The target is a bacterial NAD(P)-binding domain-containing protein, possibly just one domain of it: MSSNIGILGLGVMGKNLAWNIEDKKYSVSIHSRDNNEINDTIQKSHYQKIYPAYNLKEFVDSLEKPRKILLMIKAGSPTDNMINTLLPLLDDDDILIDGGNTNGSVAKLEKYS

The starting binder is a nanobody, numbered sequentially along its chain: QVQLQESGGGLVQAGGSLRLSCAAAGRIDSILRMGWFRQAPGKEREFVGTMSLRRGITYYADSVKGRFIISRDNAKNTVYLQMNSLKPEDTAVYYCAAITRPRSSRELKFYWGQGTQVTVSS

The two are predicted to dock like this:
């Protein structure tokens, strides 16, 4: 019922991370402002462990607690805007990991990738 | 390691003004952004406005644009919310929040204040 991890942002790195997590047999919820990116990611899912969310509330509600959310969004205003909208939906002990401005930065999620 | 204290809430008539303050203490050098959120009775907490502390760039929810102004003191340890042209719909508990990035972590840490009540009467 609840996904192990969530990915916000489905550019090249976000999509590849989602597929890598699924390949390790973990469940992952995905969200992007562009529904086509969500659908592209799902279309190439091999194990049916990638779960789309088409709005932020649906995305947050799909995650097991404490929530672990990887931000794969362009640094600066896009990341700031996402955080502003996301924070009211989160519990205090939920975890955000900023992956957007750190090249190749998925090392924190070794157990999932 | 950041503590936030809101002040300045109260009762005000519609059309009036109120200024909220949020004082930050602790590891304030790690704060990236400070901002304001609110929660009306029976509703989810919603975004009001934020400010990037280094660059001073502000962003506001559409419902408050042109009426609310975020500012800060020179030491960047207090952020203000000037609320003008208040409406009964602005009645809520207002929360200050801080987003931090500790030097040794990629994890963002969030801190919330205790909230201050704003009541706008007709």
């Amino acid at each position: 019922m609840s996904s192990n991890i969530g990915i916000l942002g489905l550019g090249v790195m976000g999509k590849n991370l989602a597929w890598n997590i699924e390949d390790k047999k973990y469940s992952v919820s995905i969200h992007s402002r562009d529904n086509n990116e969500i659908n592209d990611t799902i279309q190439k899912s091999h194990y049916q462990k990638i779960y789309p969310a088409y709005n932020l509330k649906e995305f947050v509600d799909s995650l097991e607690k404490p929530r672990k959310i990887l931000l794969m969004i362009k640094a600066g205003s896009p990341t700031d805007n996402m955080i502003n909208t996301l924070l009211p939906l989160l519990d205090d002990d939920d975890i955000l990991i900023d992956g957007g401005n750190t090249n190749g930065s998925v090392a924190k999620l070794e157990k999932y990738s | 390691q950041v503590q936030l204290q809101e002040s300045g809430g109260g009762l005000v008539q519609a059309g009036g003004s109120l200024r909220l303050s949020c004082a930050a203490a602790g590891r304030i050098d790690s704060i990236l952004r400070m901002g304001w959120f609110r929660q009306a009775p029976g509703k989810e907490r919603e975004f009001v406005g934020t400010m990037s502390l280094r660059r001073g760039i502000t962003y506001y929810a559409d419902s408050v644009k042109g009426r609310f102004i975020i500012s800060r003191d020179n030491a960047k340890n207090t952020v203000y919310l000037q609320m003008n042209s208040l409406k009964p719909e602005d009645t809520a508990v207002y929360y200050c929040a801080a987003i931090t990035r500790p030097r040794s972590s990629r994890e963002l840490k969030f801190y919330w204040g205790q909230g201050t009540q704003v009541t706008v009467s007709s």

Every structure and outcome here is a prediction, and none rests on a binding measurement.

What does Arg106Asn do in the binder's CDR3? It scores about level with the starting design, which remains the template, the best design so far on which each step builds. The start has no reliably predicted placement on the target. In the variant, Asn106 forms a backbone-to-backbone hydrogen bond with target Asp98, a link that needs no particular side chain.

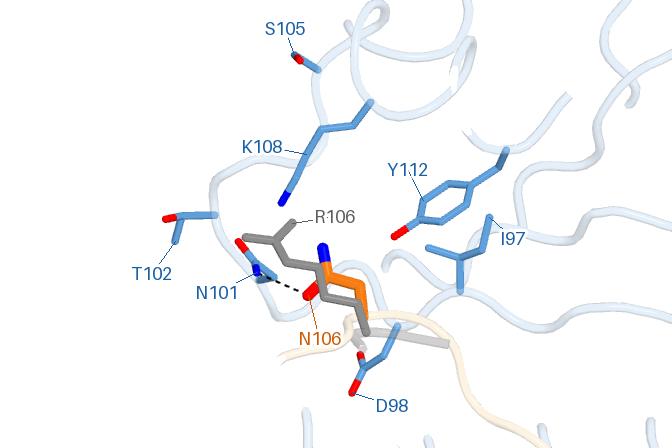
Arg106Asn near target Asp98 and Asn101, with the old side chain gray, the new one orange and target residues blue. Dashes in these pictures mark polar contacts in a single prediction; the description keeps to bonds found in a majority of the models.

How does Arg101Tyr, also in CDR3, compare? It scores below the template and is dropped. An aromatic ring replaces a positive charge, but neither version docks convincingly, so contacts cannot explain the decline.

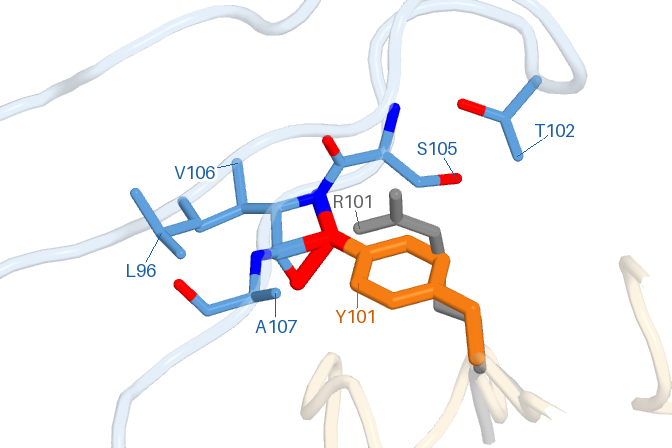
Arg101Tyr near target Leu96 and Thr102, with the old binder laid onto the new pose.

What if CDR3 takes Ile99Phe and Arg106Lys together? The pair scores below the template. One substitution adds bulk and the other keeps a positive charge. With the placement still uncertain, this step cannot assign the loss to either, and neither is kept.

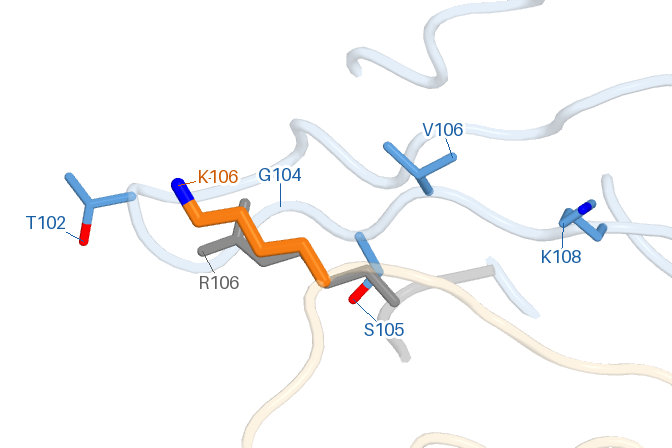
Arg106Lys beside target Thr102, Ser105 and Lys108.

How does the design respond to Glu107Ile in CDR3? It scores far above the template and takes its place. The binder now has a well-defined pose, with Ile107 against target Ile95 and Tyr112. A branched hydrocarbon probably suits these neighbors better than a carboxylate, which is costly to strip of water.

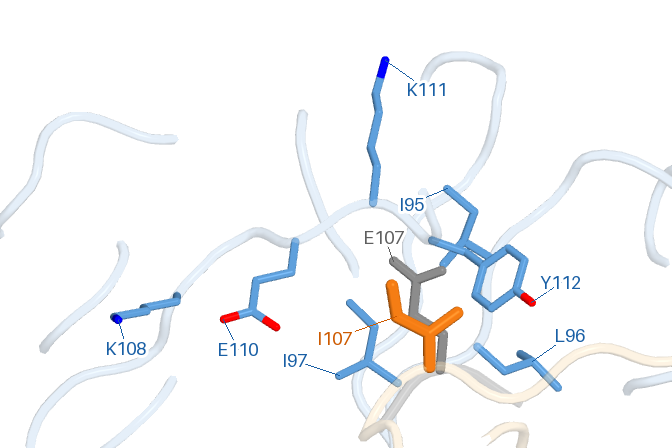
Glu107Ile with target Ile95, Leu96 and Tyr112.

What comes of Ile99Phe alone on this template? It scores below, and isoleucine stays. Ile99 rests on target Leu87, while Phe99 also reaches Leu96. Binder Arg106 gains a hydrogen bond to the backbone of target Asp98, but framework Phe37 loses touch with target Asn84. The larger ring may shift the surrounding fit at a cost its added contact does not repay.

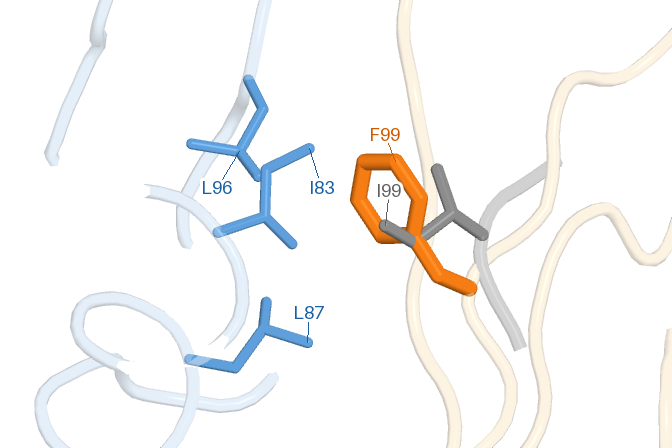
Ile99Phe among target Ile83, Leu87 and Leu96.

Where does Phe110Arg in CDR3 leave the design? Far below the template, so it is discarded. Phe110 lies against target Leu87, Leu90, Asp91 and Leu96, whereas the arginine variant has no dependable pose. Despite the nearby aspartate, the three leucines probably make this a poor place to bury a charge.

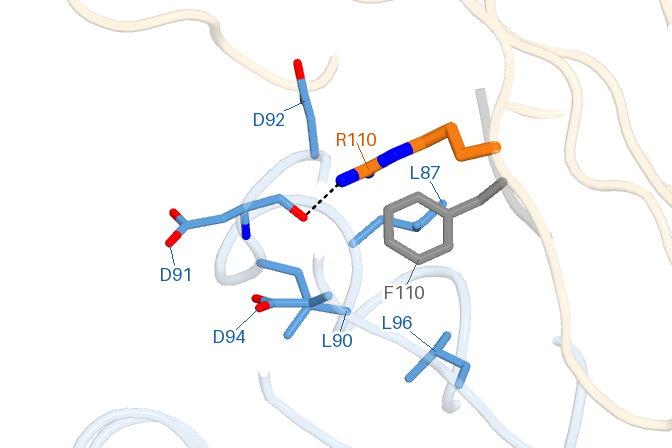
Phe110Arg with target Leu87, Leu90, Asp91 and Leu96.

What is the effect of Arg101Leu? This substitution scores far below the template. Binder Arg101 lies along target Asp98 and forms a salt bridge with it. Leucine cannot pair with that carboxylate, which may be why the predicted placement becomes unreliable. Arginine stays.

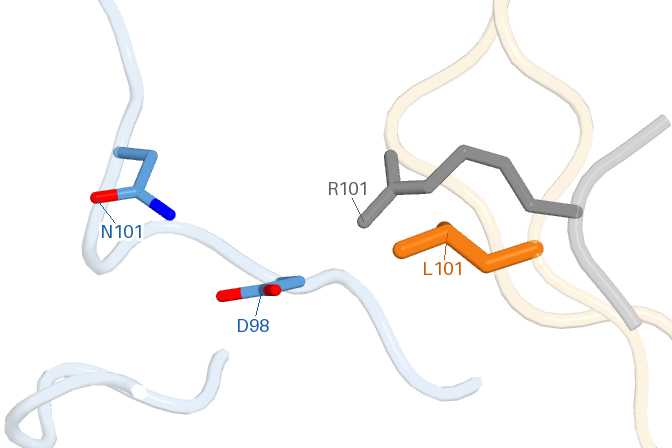
Arg101Leu beside target Asp98 and Asn101.

And Ser105Pro, in the same loop? It too scores far below the template and is set aside. Binder Ser105 has no consistent contact with the target, yet the proline variant loses its clear pose. Proline restricts the backbone and lacks an amide hydrogen, so it may disturb the loop shape that positions the neighboring residues.

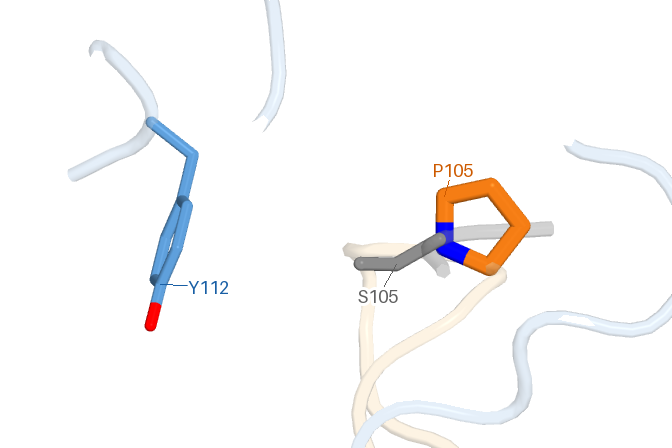
Ser105Pro near target Tyr112.

What happens with Ser52Asn in CDR2? The variant scores above the template and is carried forward. Ser52 makes no lasting contact, but the longer Asn52 touches target Asp80 and hydrogen bonds to it. Binder Arg33 also settles against target Ile83, and binder Thr50 gains packing and a hydrogen bond with target Asn84, while Phe37 leaves that residue. The amide plausibly helps seat CDR2 on this target helix.

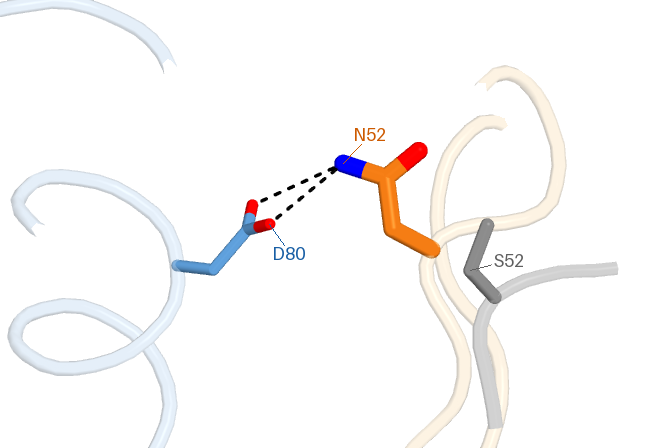
Ser52Asn next to target Asp80.

How does Phe110Ile fare? It scores about even with the template, which keeps its phenylalanine. The ring now touches target Leu87, Leu90, Asp91, Asp92, Asp94 and Leu96. Isoleucine retains only Leu87, and binder Ile99 slips off target Ile83. Beside the arginine result, this suggests that nonpolar character matters more here than the breadth of contact.

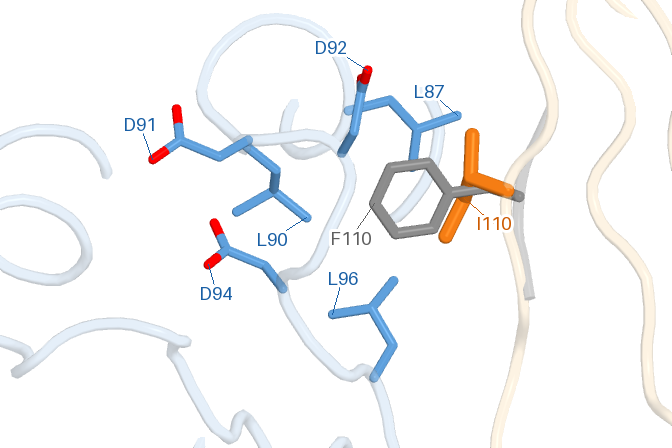
Phe110Ile with target Leu87, Leu96 and the loop residues Leu90, Asp91, Asp92 and Asp94.

What does Arg106Asn do on the current template? Again it scores roughly level, and Arg106 remains. Both residues make the same backbone-to-backbone hydrogen bond with target Asp98, so the main chain appears to do the work at this position.

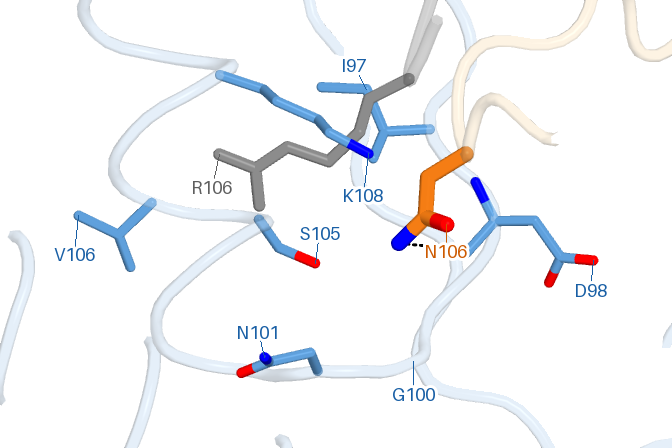
Arg106Asn near target Ile97, Asp98 and Asn101.

How does Arg101Tyr turn out in this setting? The design scores far below the template and is not retained. The salt bridge to target Asp98 goes, and with it any trustworthy pose. Tyrosine can donate a hydrogen bond but is neutral, like leucine, so both results point to a need for arginine's charge or reach.

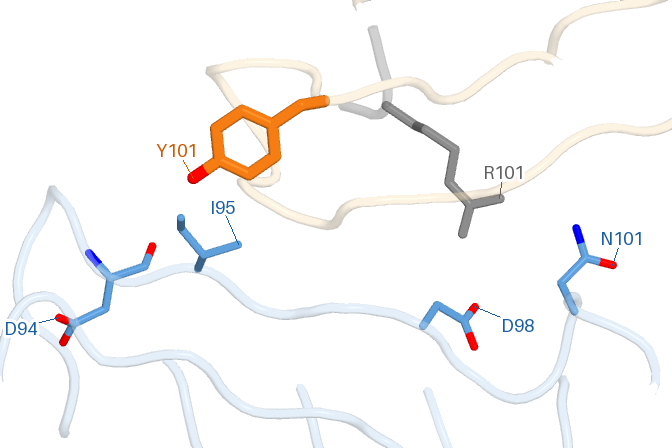
Arg101Tyr with target Asp94, Ile95, Asp98 and Asn101.

What follows from Arg55His in CDR2? It scores below the template, and arginine is kept. Arg55 touches target Gly76 and forms a salt bridge with Asp80. His55 holds no persistent contact, and binder Asn52 also stops packing against Asp80. Shorter and mostly uncharged, histidine seems unable to stand in for that ion pair.

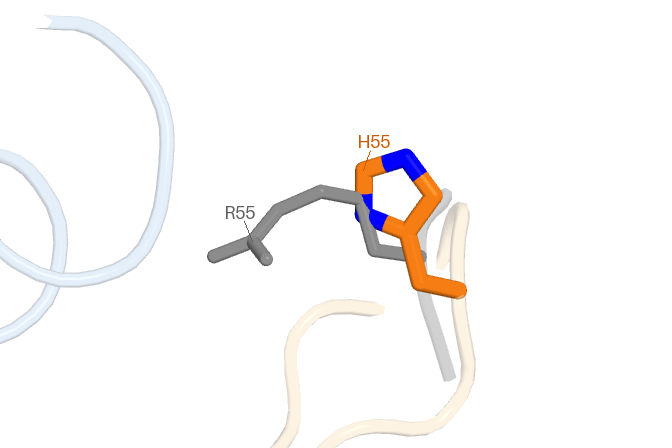
Arg55His with the old binder laid onto the new pose and no target residue near enough to draw.

What about Thr50Ile, also in CDR2? This step scores far below the template and is abandoned. Thr50 nestles against target Asn84 and hydrogen bonds to it, while Ile50 only grazes it. Binder Arg33 loses its packing on target Ile83, and binder Tyr59 its packing on target Ser77 and Asn81. Trading a hydroxyl for extra hydrocarbon apparently unsettles the wider fit along the helix.

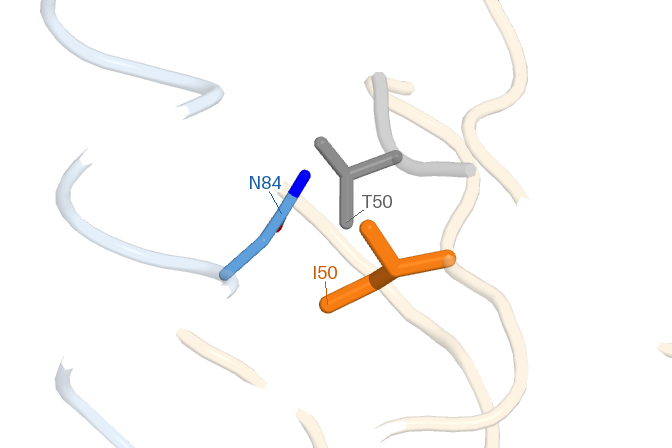
Thr50Ile beside target Asn84.

How does Phe110Lys compare with the template? It scores far below, so Phe110 stays. The ring's contacts with the target's leucines and acidic loop give way to an uncertain placement. Lysine thus echoes arginine: with isoleucine tolerated, the likely problem is a charge in the hydrophobic patch.

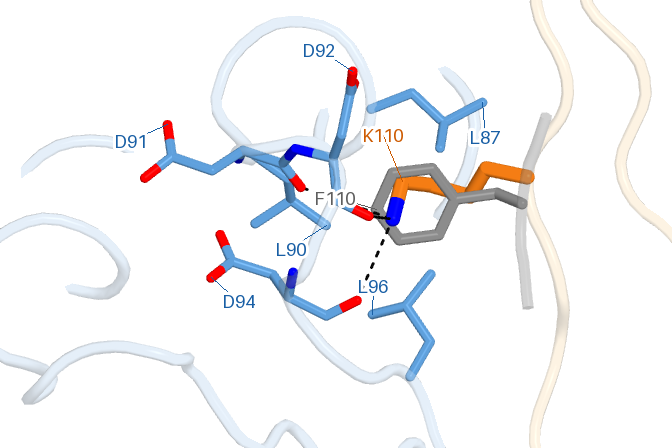
Phe110Lys with target Leu87, Leu90, Asp91 and Leu96.

What results from combining Thr58Leu in CDR2 with Ile99Val in CDR3? The pair scores above the template, and both substitutions are kept. Neither threonine nor leucine at binder position 58 has a regular contact with the target. Val99 keeps the contact with target Leu87 but gives up the one Ile99 makes with Ile83. These contacts do not explain the gain, and since neither substitution is tested alone, neither can take the credit.

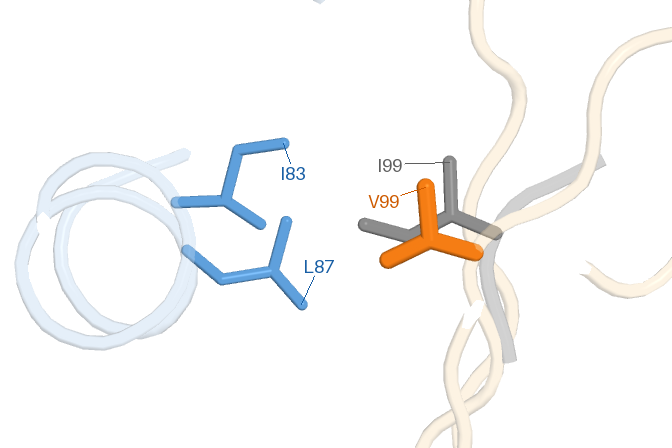
Ile99Val beside target Ile83 and Leu87.

The best design overall carries Ser52Asn, Thr58Leu, Ile99Val and Glu107Ile, scores far above the start and has a confidently predicted interface: QVQLQESGGGLVQAGGSLRLSCAAAGRIDSILRMGWFRQAPGKEREFVGTMNLRRGILYYADSVKGRFIISRDNAKNTVYLQMNSLKPEDTAVYYCAAVTRPRSSRILKFYWGQGTQVTVSS

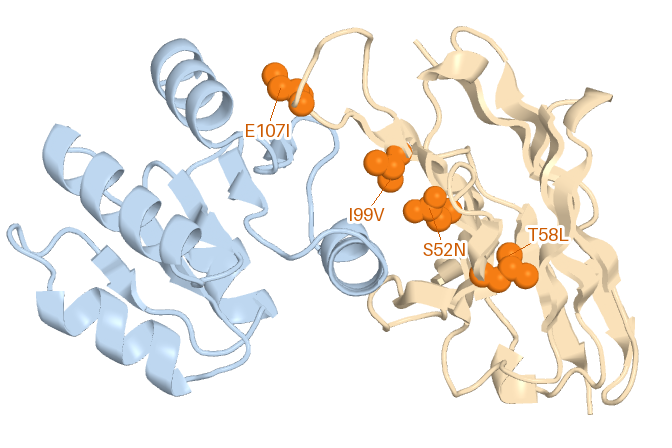
The whole final complex, with the target pale blue, the binder pale orange and side chains that differ from the start as orange spheres.

Against this target, the predictions favor a nonpolar core with polar anchors on either side. Binder Phe37, Val99, Phe110 and Trp112 gather on target Leu87, while framework Phe37 and Arg45 cover target Pro88. Binder position 110 needs a hydrophobic side chain, with phenylalanine and isoleucine about equal. Position 99 accommodates valine or isoleucine better than phenylalanine. Isoleucine at 107, against target Tyr112, brings the largest gain.

On one side, target Asp80 takes salt bridges from binder Arg33 and Arg55 and hydrogen bonds from Asn52 and Tyr59, while target Asn84 meets binder Phe47 and the small, polar Thr50. On the other, target Asp98 favors arginine at binder position 101. Backbone hydrogen bonds join binder Leu108 to target Leu96 and binder position 106 to target Asp98, with arginine or asparagine serving equally at 106.

The predictions argue against a positive charge at binder position 110, glutamate at 107, proline at 105, leucine or tyrosine at 101, histidine at 55 and isoleucine at 50. They favor matching each side chain to its partner's chemistry over simply adding contacts.